The target is the MPN domain of UPF0758 protein CT0611 from Chlorobaculum tepidum.

Target sequence: KVKGARDVFEYMKGRIPDETKEHLFVLFLSTKNQILRHETITIGTLTASLIHPREIFKAAIRESAHSIILVHNHPSGDVQPSNADKQVTSILKKAGDLLQIELLDHVIVGNNDWFSFRDHALL

Starting minibinder sequence: MAEELKEFLGDDFELFKKEARRLKEKGKLTPDQLAKIVVVLGFNPTDEDERIEGLEFIYENFKDSIEEFLEEIMNE

Co-folded model of the target and the binder:
Amino acid sequence: KVKGARDVFEYMKGRIPDETKEHLFVLFLSTKNQILRHETITIGTLTASLIHPREIFKAAIRESAHSIILVHNHPSGDVQPSNADKQVTSILKKAGDLLQIELLDHVIVGNNDWFSFRDHALL
Amino acid sequence: MAEELKEFLGDDFELFKKEARRLKEKGKLTPDQLAKIVVVLGFNPTDEDERIEGLEFIYENFKDSIEEFLEEIMNE
Repeated sequence: KVKGARDVFEYMKGRIPDETKEHLFVLFLSTKNQILRHETITIGTLTASLIHPREIFKAAIRESAHSIILVHNHPSGDVQPSNADKQVTSILKKAGDLLQIELLDHVIVGNNDWFSFRDHALL
Repeated sequence: MAEELKEFLGDDFELFKKEARRLKEKGKLTPDQLAKIVVVLGFNPTDEDERIEGLEFIYENFKDSIEEFLEEIMNE
């Protein structure tokens, strides 16, 4: 059960196959904030042009997800969001709002630290 | 029922129905909400212009189909 960004960080431990590359994941959540499963969206440098809201939200509908969380890692270990991170978040926030499948947070994970868009009022 | 929407969405029509039922169960289903589902599934919108254009297209071309679908699903 996810109560905050720390839980997302802990969930991702051991689940990022090659931390030298950027990975973007989506977590599909139940009405009780339980992680139903996660899915890799992209591997490599994150750009808004690689994001397909239709495909992400088709998966969310198939999973009966009531909300989603985005997670990605920065290989540098620096967890400050880039402009691309902010653009991707905005795209998926807007699509989720149309479907009422809320994007609850975007969590950037580093070595032993994380950045939560929600906790920094960027959502 | 809603044949024009079914043709437009193709295989994704089943996902459209599933999401519509979810929103119905939450008491949140409206004609506007149905159009928004069609925009995401049919147009894959990535910016505000695409969202607006998609909604305008749906209202111009599928308003009656949406209202017919809504009536039928609310009577299930």

All structures and binding outcomes here are computed; none is measured.

## Variant 1

K18W+K28Q+K36Y+I37V alters the starting template. Binder Lys18 hydrogen-bonds to target Ser64 and the Ile61 and Arg62 backbones, while binder Lys28, Lys36 and Ile37 rest against target Gln100, Leu98 and Leu99, respectively. The variant's predicted affinity falls sharply.

Trp18 keeps only one of the three hydrogen bonds, and binder Leu15 leaves target Ile61 and Arg62. The other mutated positions keep their partners, making K18W the likeliest cause, though it is not isolated.

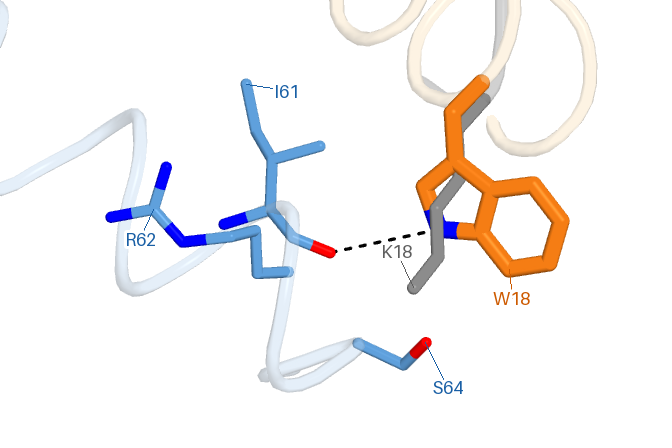
K18W beside target Ile61, Arg62 and Ser64, with the old side chain gray, the new orange and target residues blue. Throughout, dashed lines are the polar contacts of just the one model drawn; the discussion ignores those that don't recur across predictions.

## Variant 2

In E4K+T46I+R51Q, binder Glu4 has no steady partner, Thr46 meets target Pro53, and Arg51 lies against target Lys94 and Leu98. Carrying these mutations, the binder is predicted to bind like the template.

Ile46 only grazes the target, and Gln51 retains only Leu98. Removing a positive charge beside Lys94 may offset the lost packing.

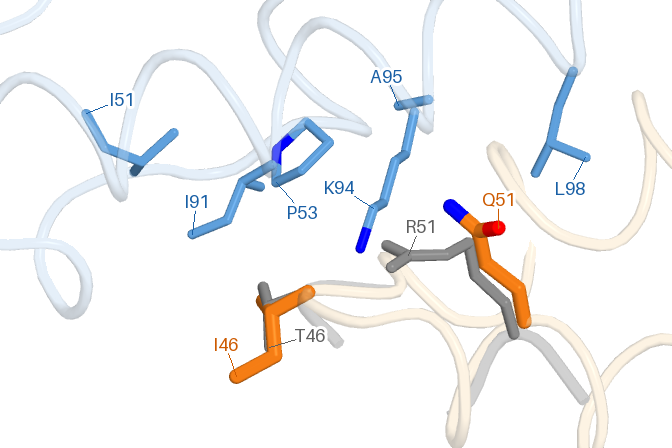
R51Q+T46I near target Ile51, Pro53, Ile91, Lys94 and Leu98.

## Variant 3

D12Q+L15Q+P45F replaces Asp12, salt-bridged to target Lys58; Leu15, seated against target Lys58, Ile61 and Arg62; and Pro45, which skims target Pro53 and Ile91. Modelled target engagement is greatly reduced.

The binder docks differently, with Phe45 against target Pro53, Ala95 and Leu98 and both glutamines scarcely in contact. Losing the charge pair and nonpolar packing on helix 2 probably outweighs the ring's new contacts.

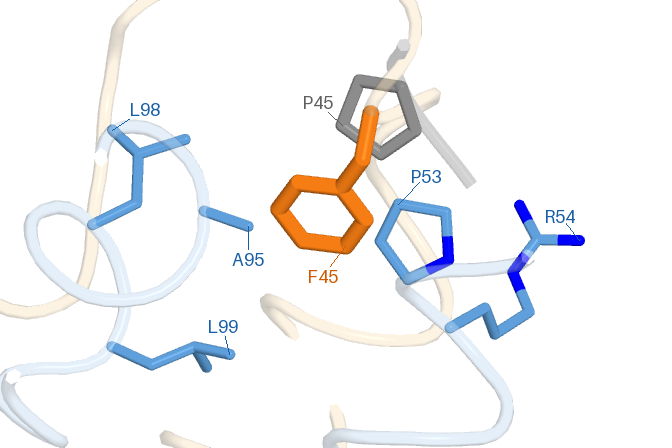
P45F near target Pro53, Arg54, Ala95, Leu98 and Leu99.

## Variant 4

E19Q changes a helix 2 glutamate lying against target Ile61. The variant's predicted affinity increases, and it becomes the template.

Gln19 keeps Ile61, reaches target Ile101 and hydrogen-bonds to the Leu99 backbone. Binder Arg22 moves its backbone bonds from target Leu99 and Gln100 to Ser64 and Ala65. An amide can donate a hydrogen bond and is easier to bury than a carboxylate, which may explain the gain in this setting.

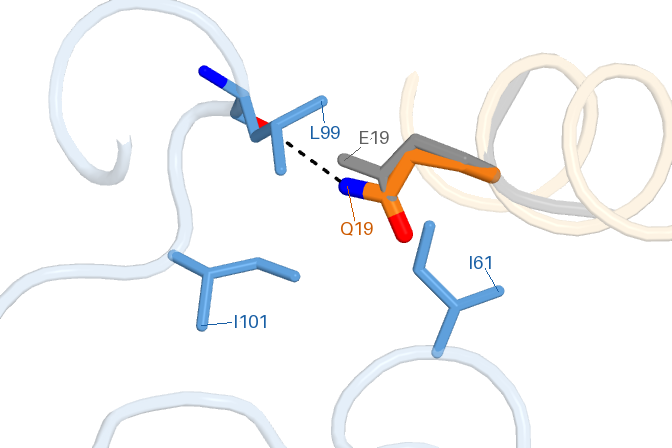
E19Q beside target Ile61, Leu99 and Ile101.

## Variant 5

Q19N+I37Y+V40W+L41D shortens that glutamine and alters helix 3, where Ile37 and Val40 cover target Leu99, Val40 also meets Leu98, and Leu41 brushes target Arg54, Lys58 and Ile61. With these mutations, the binder is expected to bind far worse than the template.

No reliable pose emerges, so contacts cannot explain the loss. Two bulky rings and a new charge plausibly disrupt a closely fitted nonpolar face.

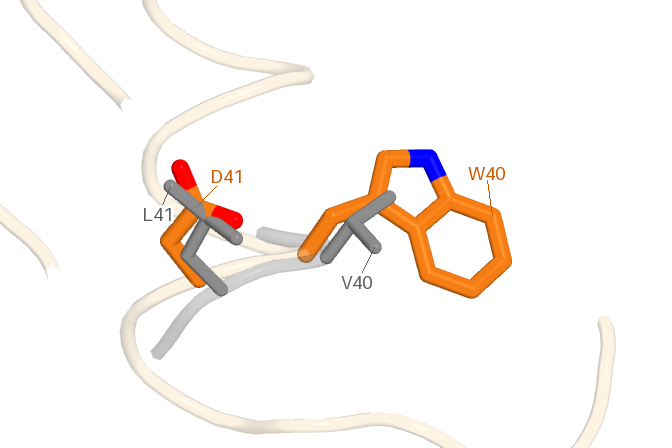
V40W+L41D, with the template overlaid on the variant's pose.

## Variant 6

K26E+K28L+G42R+P45V changes peripheral positions. Binder Lys26 grazes target His66 and Gln100, Lys28 now lacks a steady partner, Gly42 skims target Arg54, and Pro45 skims target Pro53 and Ile91. Predicted engagement improves slightly, and all four mutations enter the template.

Glu26 and binder Arg22 hydrogen-bond to target His66, and Leu28 leans on target Gln100, while Arg42 and Val45 remain marginal. The added contacts may help, but no single mutation can take the credit.

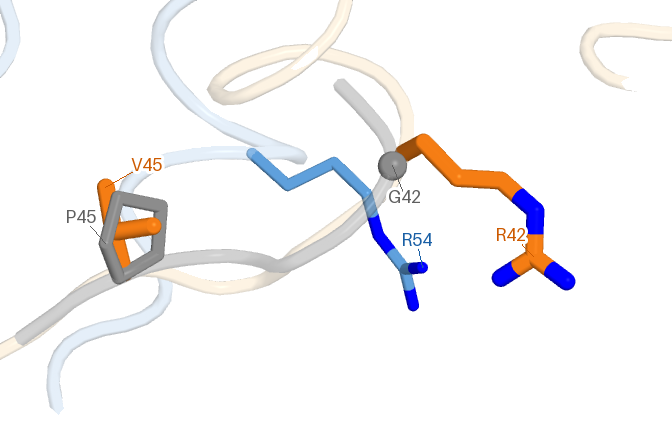
P45V+G42R near target Arg54.

## Variant 7

D12Q+K18Y+V45W+R51I replaces Asp12, paired with target Lys58; Lys18, bonded to target Ile61, Arg62 and Ser64; the lightly engaged Val45; and Arg51, beside target Lys94 and Leu98. The variant's computed affinity decreases.

The pose shifts as Trp45 and binder Ile51 settle around target Ala95 and Leu99, while Gln12 and Tyr18 hardly reach the target. As in variant 3, extra aromatic packing seems not to repay the loss of helix 2 contacts.

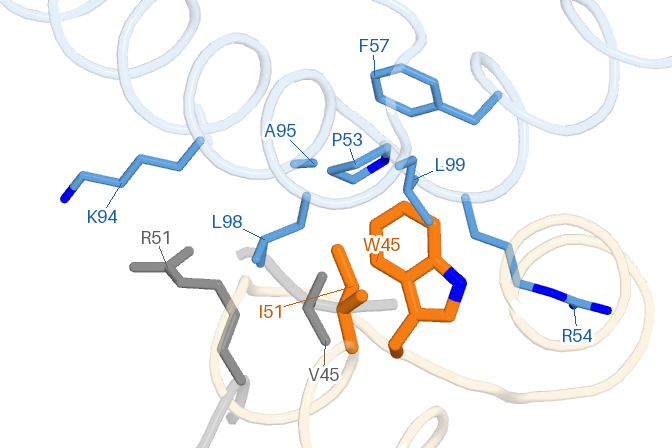
V45W+R51I among target Pro53, Phe57, Ala95, Leu98 and Leu99.

## Variant 8

In K36V+V40I+R42E+N44T, binder Lys36 and Val40 start on the target's Leu98–Leu99 patch, Arg42 brushes target Arg54, and Asn44 skims target Ile51 to Pro53. So altered, the binder is predicted to bind much worse than the template.

Val36 covers both leucines and Ile40 meets target Phe57 and Leu99, but binder Gln19, Glu26 and Thr46 lose contacts with target Ile101, His66 and Pro53, respectively. Added bulk at position 40 may disturb the wider fit.

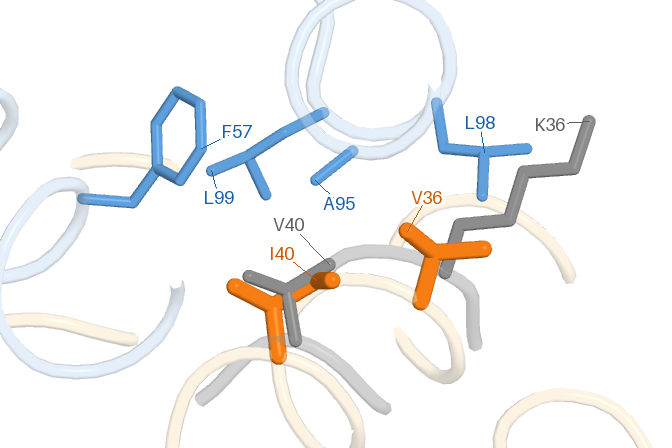
V40I+K36V beside target Phe57, Ala95, Leu98 and Leu99.

## Variant 9

L15M exchanges the helix 2 leucine nestled against target Lys58, Ile61 and Arg62. Its predicted effect is reduced target engagement.

Met15 touches the same three residues, so the contacts offer little explanation. Branched leucine may fit better, or flexible methionine may cost more entropy to hold in place.

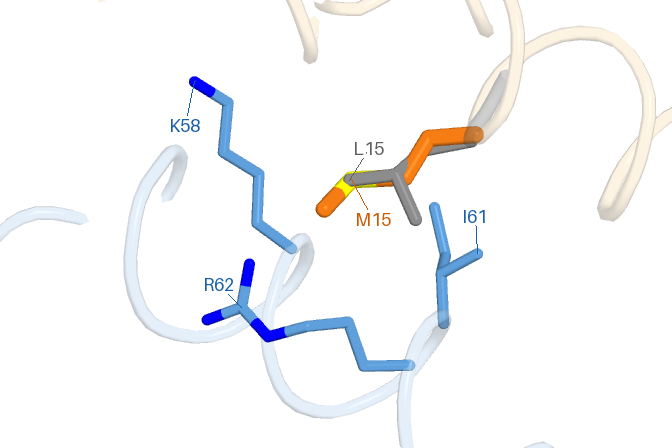
L15M beside target Lys58, Ile61 and Arg62.

## Variant 10

Q19E+E26L+T46I+R51Q replaces Gln19, which contacts target Ile61, Leu99 and Ile101; Glu26, bonded to target His66; Thr46, on target Pro53 and Ile91; and Arg51, on target Lys94 and Leu98. The variant's predicted affinity is maintained, and the template stays.

The new residues keep only packing against Ile61, His66, Ile91 and Leu98, respectively. Relief of repulsion at Lys94 may compensate, or the lost hydrogen bonds may matter little here.

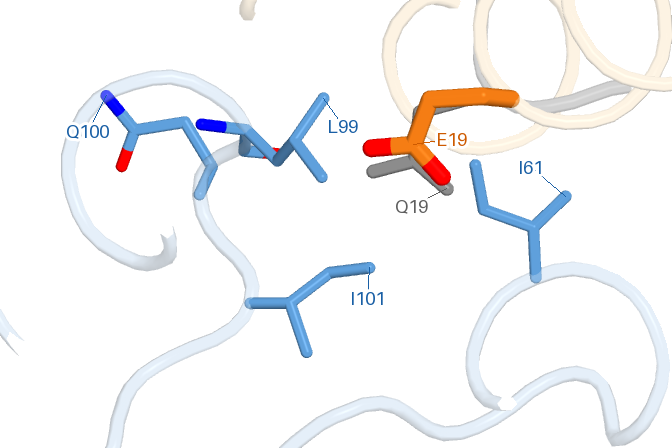
Q19E near target Ile61, Leu99, Gln100 and Ile101.

## Variant 11

In R22W+L28S+V40I+F43G, binder Arg22 initially bonds to target His66 and the Gln100 backbone, Leu28 meets Gln100, Val40 covers the target's leucine patch, and Phe43 grazes target Arg54. Carrying this set, the binder is expected to bind far worse than the template.

Trp22 lies on His66 without either hydrogen bond, Ser28 and Gly43 make little or no contact, and Ile40 adds target Ala95. Binder Gln19 and Glu26 lose the same contacts as in variant 8, casting suspicion on the shared V40I, although losing Arg22 may also matter.

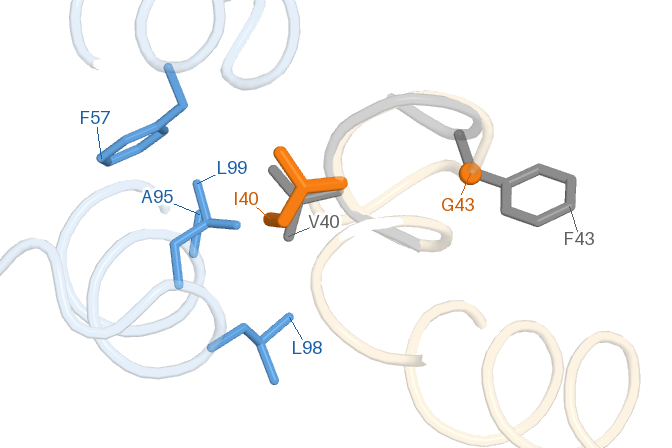
V40I+F43G near target Phe57, Ala95, Leu98 and Leu99.

## Variant 12

R51I+E56D+L70F changes three helix 4 residues, of which only Arg51 steadily touches the target, at Lys94 and Leu98. Modelled engagement is comparable to that of the template, which is retained.

Binder Ile51 keeps both partners without the like charge, while Asp56 and Phe70 stay out of contact. Losses elsewhere, including the bond from binder Glu26 to target His66, may cancel any benefit.

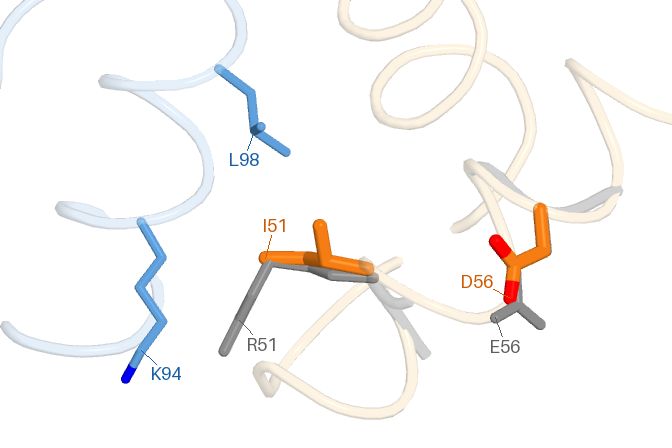
R51I+E56D with target Lys94 and Leu98.

## Variant 13

E4K+Q19E+D49E alters two noncontacting residues and Gln19, the partner of target Ile61, Leu99 and Ile101. The variant's computed affinity is essentially unchanged, and the template stands.

Glu19 keeps only Ile61, and binder Arg22 leaves target His66 to bond to the Leu99 backbone. The advantage of Gln19 in variant 4 therefore seems to depend on the surrounding sequence.

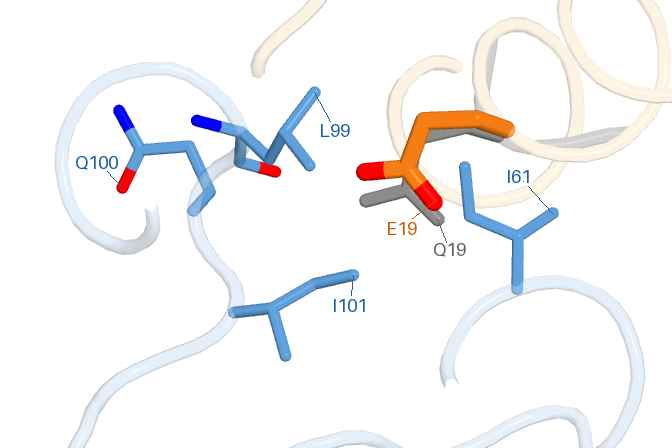
Q19E beside target Ile61, Leu99, Gln100 and Ile101.

## Variant 14

R51Y puts an aromatic ring where arginine meets target Lys94 and Leu98. With it, the binder is predicted to bind like the template, and the mutation is not kept.

Tyr51 retains both contacts. Binder Glu48 gains a salt bridge to Lys94, while Glu26 loses its bond to target His66. Position 51 appears tolerant, and removing its charge alone brings no clear gain.

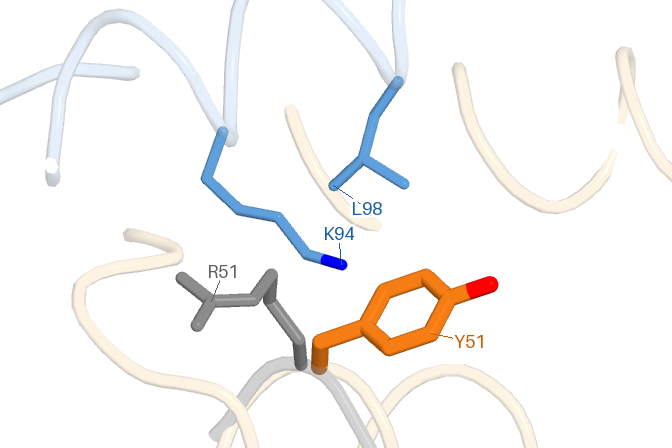
R51Y beside target Lys94 and Leu98.

## Variant 15

F8L+V38A+R51I trims Phe8 and Val38, neither in steady target contact, and again replaces the arginine beside target Lys94 and Leu98. Predicted engagement improves slightly, making this the template.

Binder Ile51 keeps both partners, and Leu8 and Ala38 gain none. Since R51I brings no gain in variant 12, subtle repacking within the binder may contribute, but the contacts do not settle this.

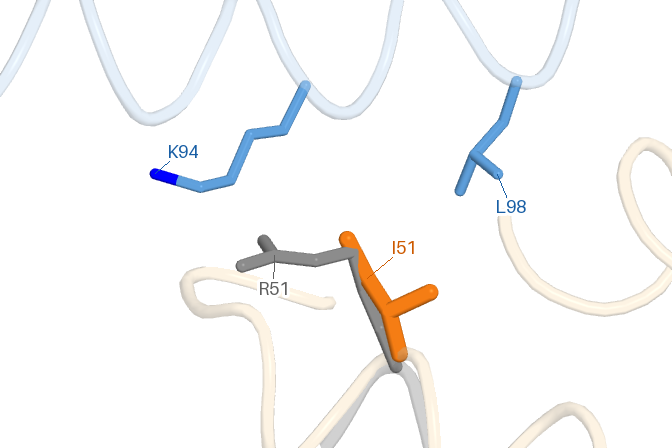
R51I beside target Lys94 and Leu98.

## Variant 16

R42M replaces a helix 3 arginine that only brushes target Arg54. The variant's predicted affinity holds steady, and the template is unchanged.

Met42 is equally marginal, though binder Asn44 gains contact with target Pro53. The charge at position 42 seems unimportant.

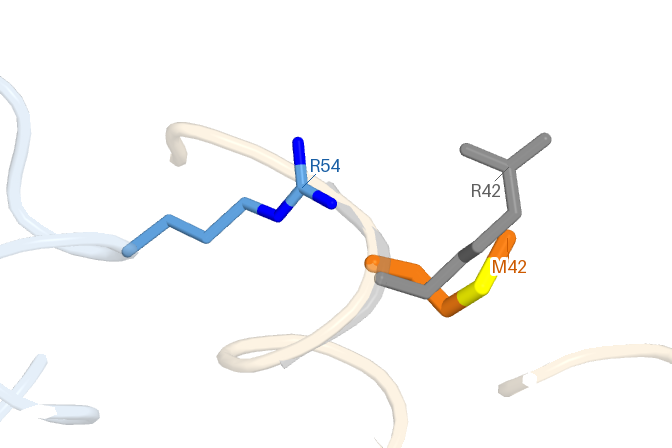
R42M near target Arg54.

## Variant 17

Q19M+L23S+V40F replaces Gln19, bonded to the target's Leu99 backbone; Leu23, against target Gln100; and Val40, on target Leu98 and Leu99. Carrying these, the binder is predicted to bind far worse than the template.

Met19 preserves packing but not the hydrogen bond, and Ser23 scarcely reaches Gln100. Phe40 adds target Ala95, while binder Ile37 loses Leu99 and Asn44 loses its bond to target Arg54. Crowding at position 40 is again plausible, though never tested alone.

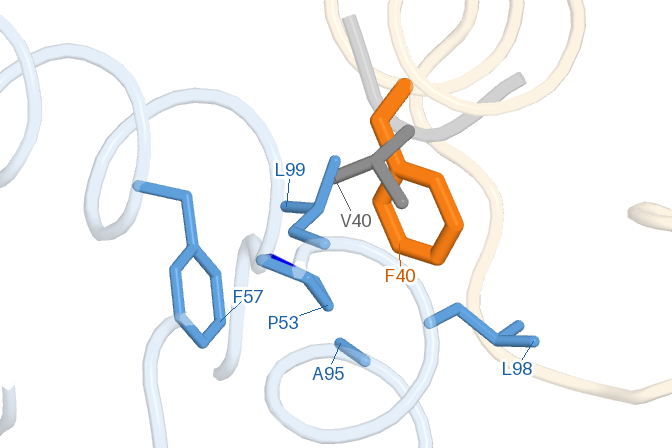
V40F among target Pro53, Phe57, Ala95, Leu98 and Leu99.

## The resulting design

The best design is variant 15, which carries F8L+E19Q+K26E+K28L+V38A+G42R+P45V+R51I and is predicted to bind far better than the start.

Final sequence: MAEELKELLGDDFELFKKQARRLKEEGLLTPDQLAKIAVVLRFNVTDEDEIIEGLEFIYENFKDSIEEFLEEIMNE

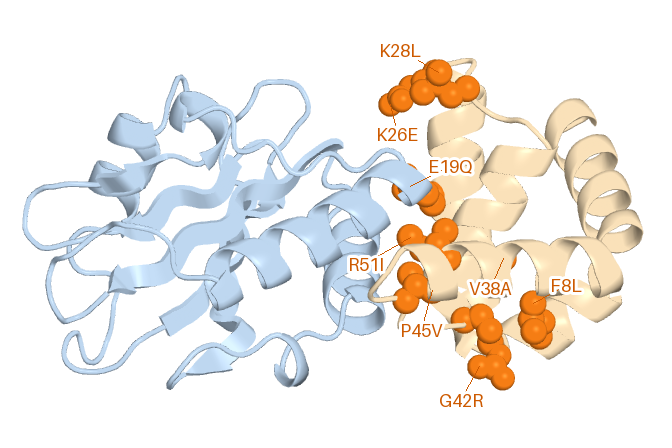
The final complex, with the target pale blue, the binder pale orange and side chains that differ from the start as orange spheres.

The predictions favor a binder that grips this target mainly through helices 2 and 3. On helix 2, they favor an acid at 12 for target Arg54 and Lys58, leucine over methionine at 15, and hydrogen-bond donors at 18 and 22 for exposed target backbone. Glutamine at 19 helps in at least one setting, while binder Leu23 and Gln33 engage target Gln100. On helix 3, compact nonpolar Ile37 and Val40, together with Lys36, cover target Leu98 and Leu99.

Binder positions 26, 42, 46 and 51 appear more forgiving. The predictions argue against trading helix 2 contacts for aromatic bulk at 45, and against enlarging Val40: every variant that does the latter fares far worse, although always alongside other mutations.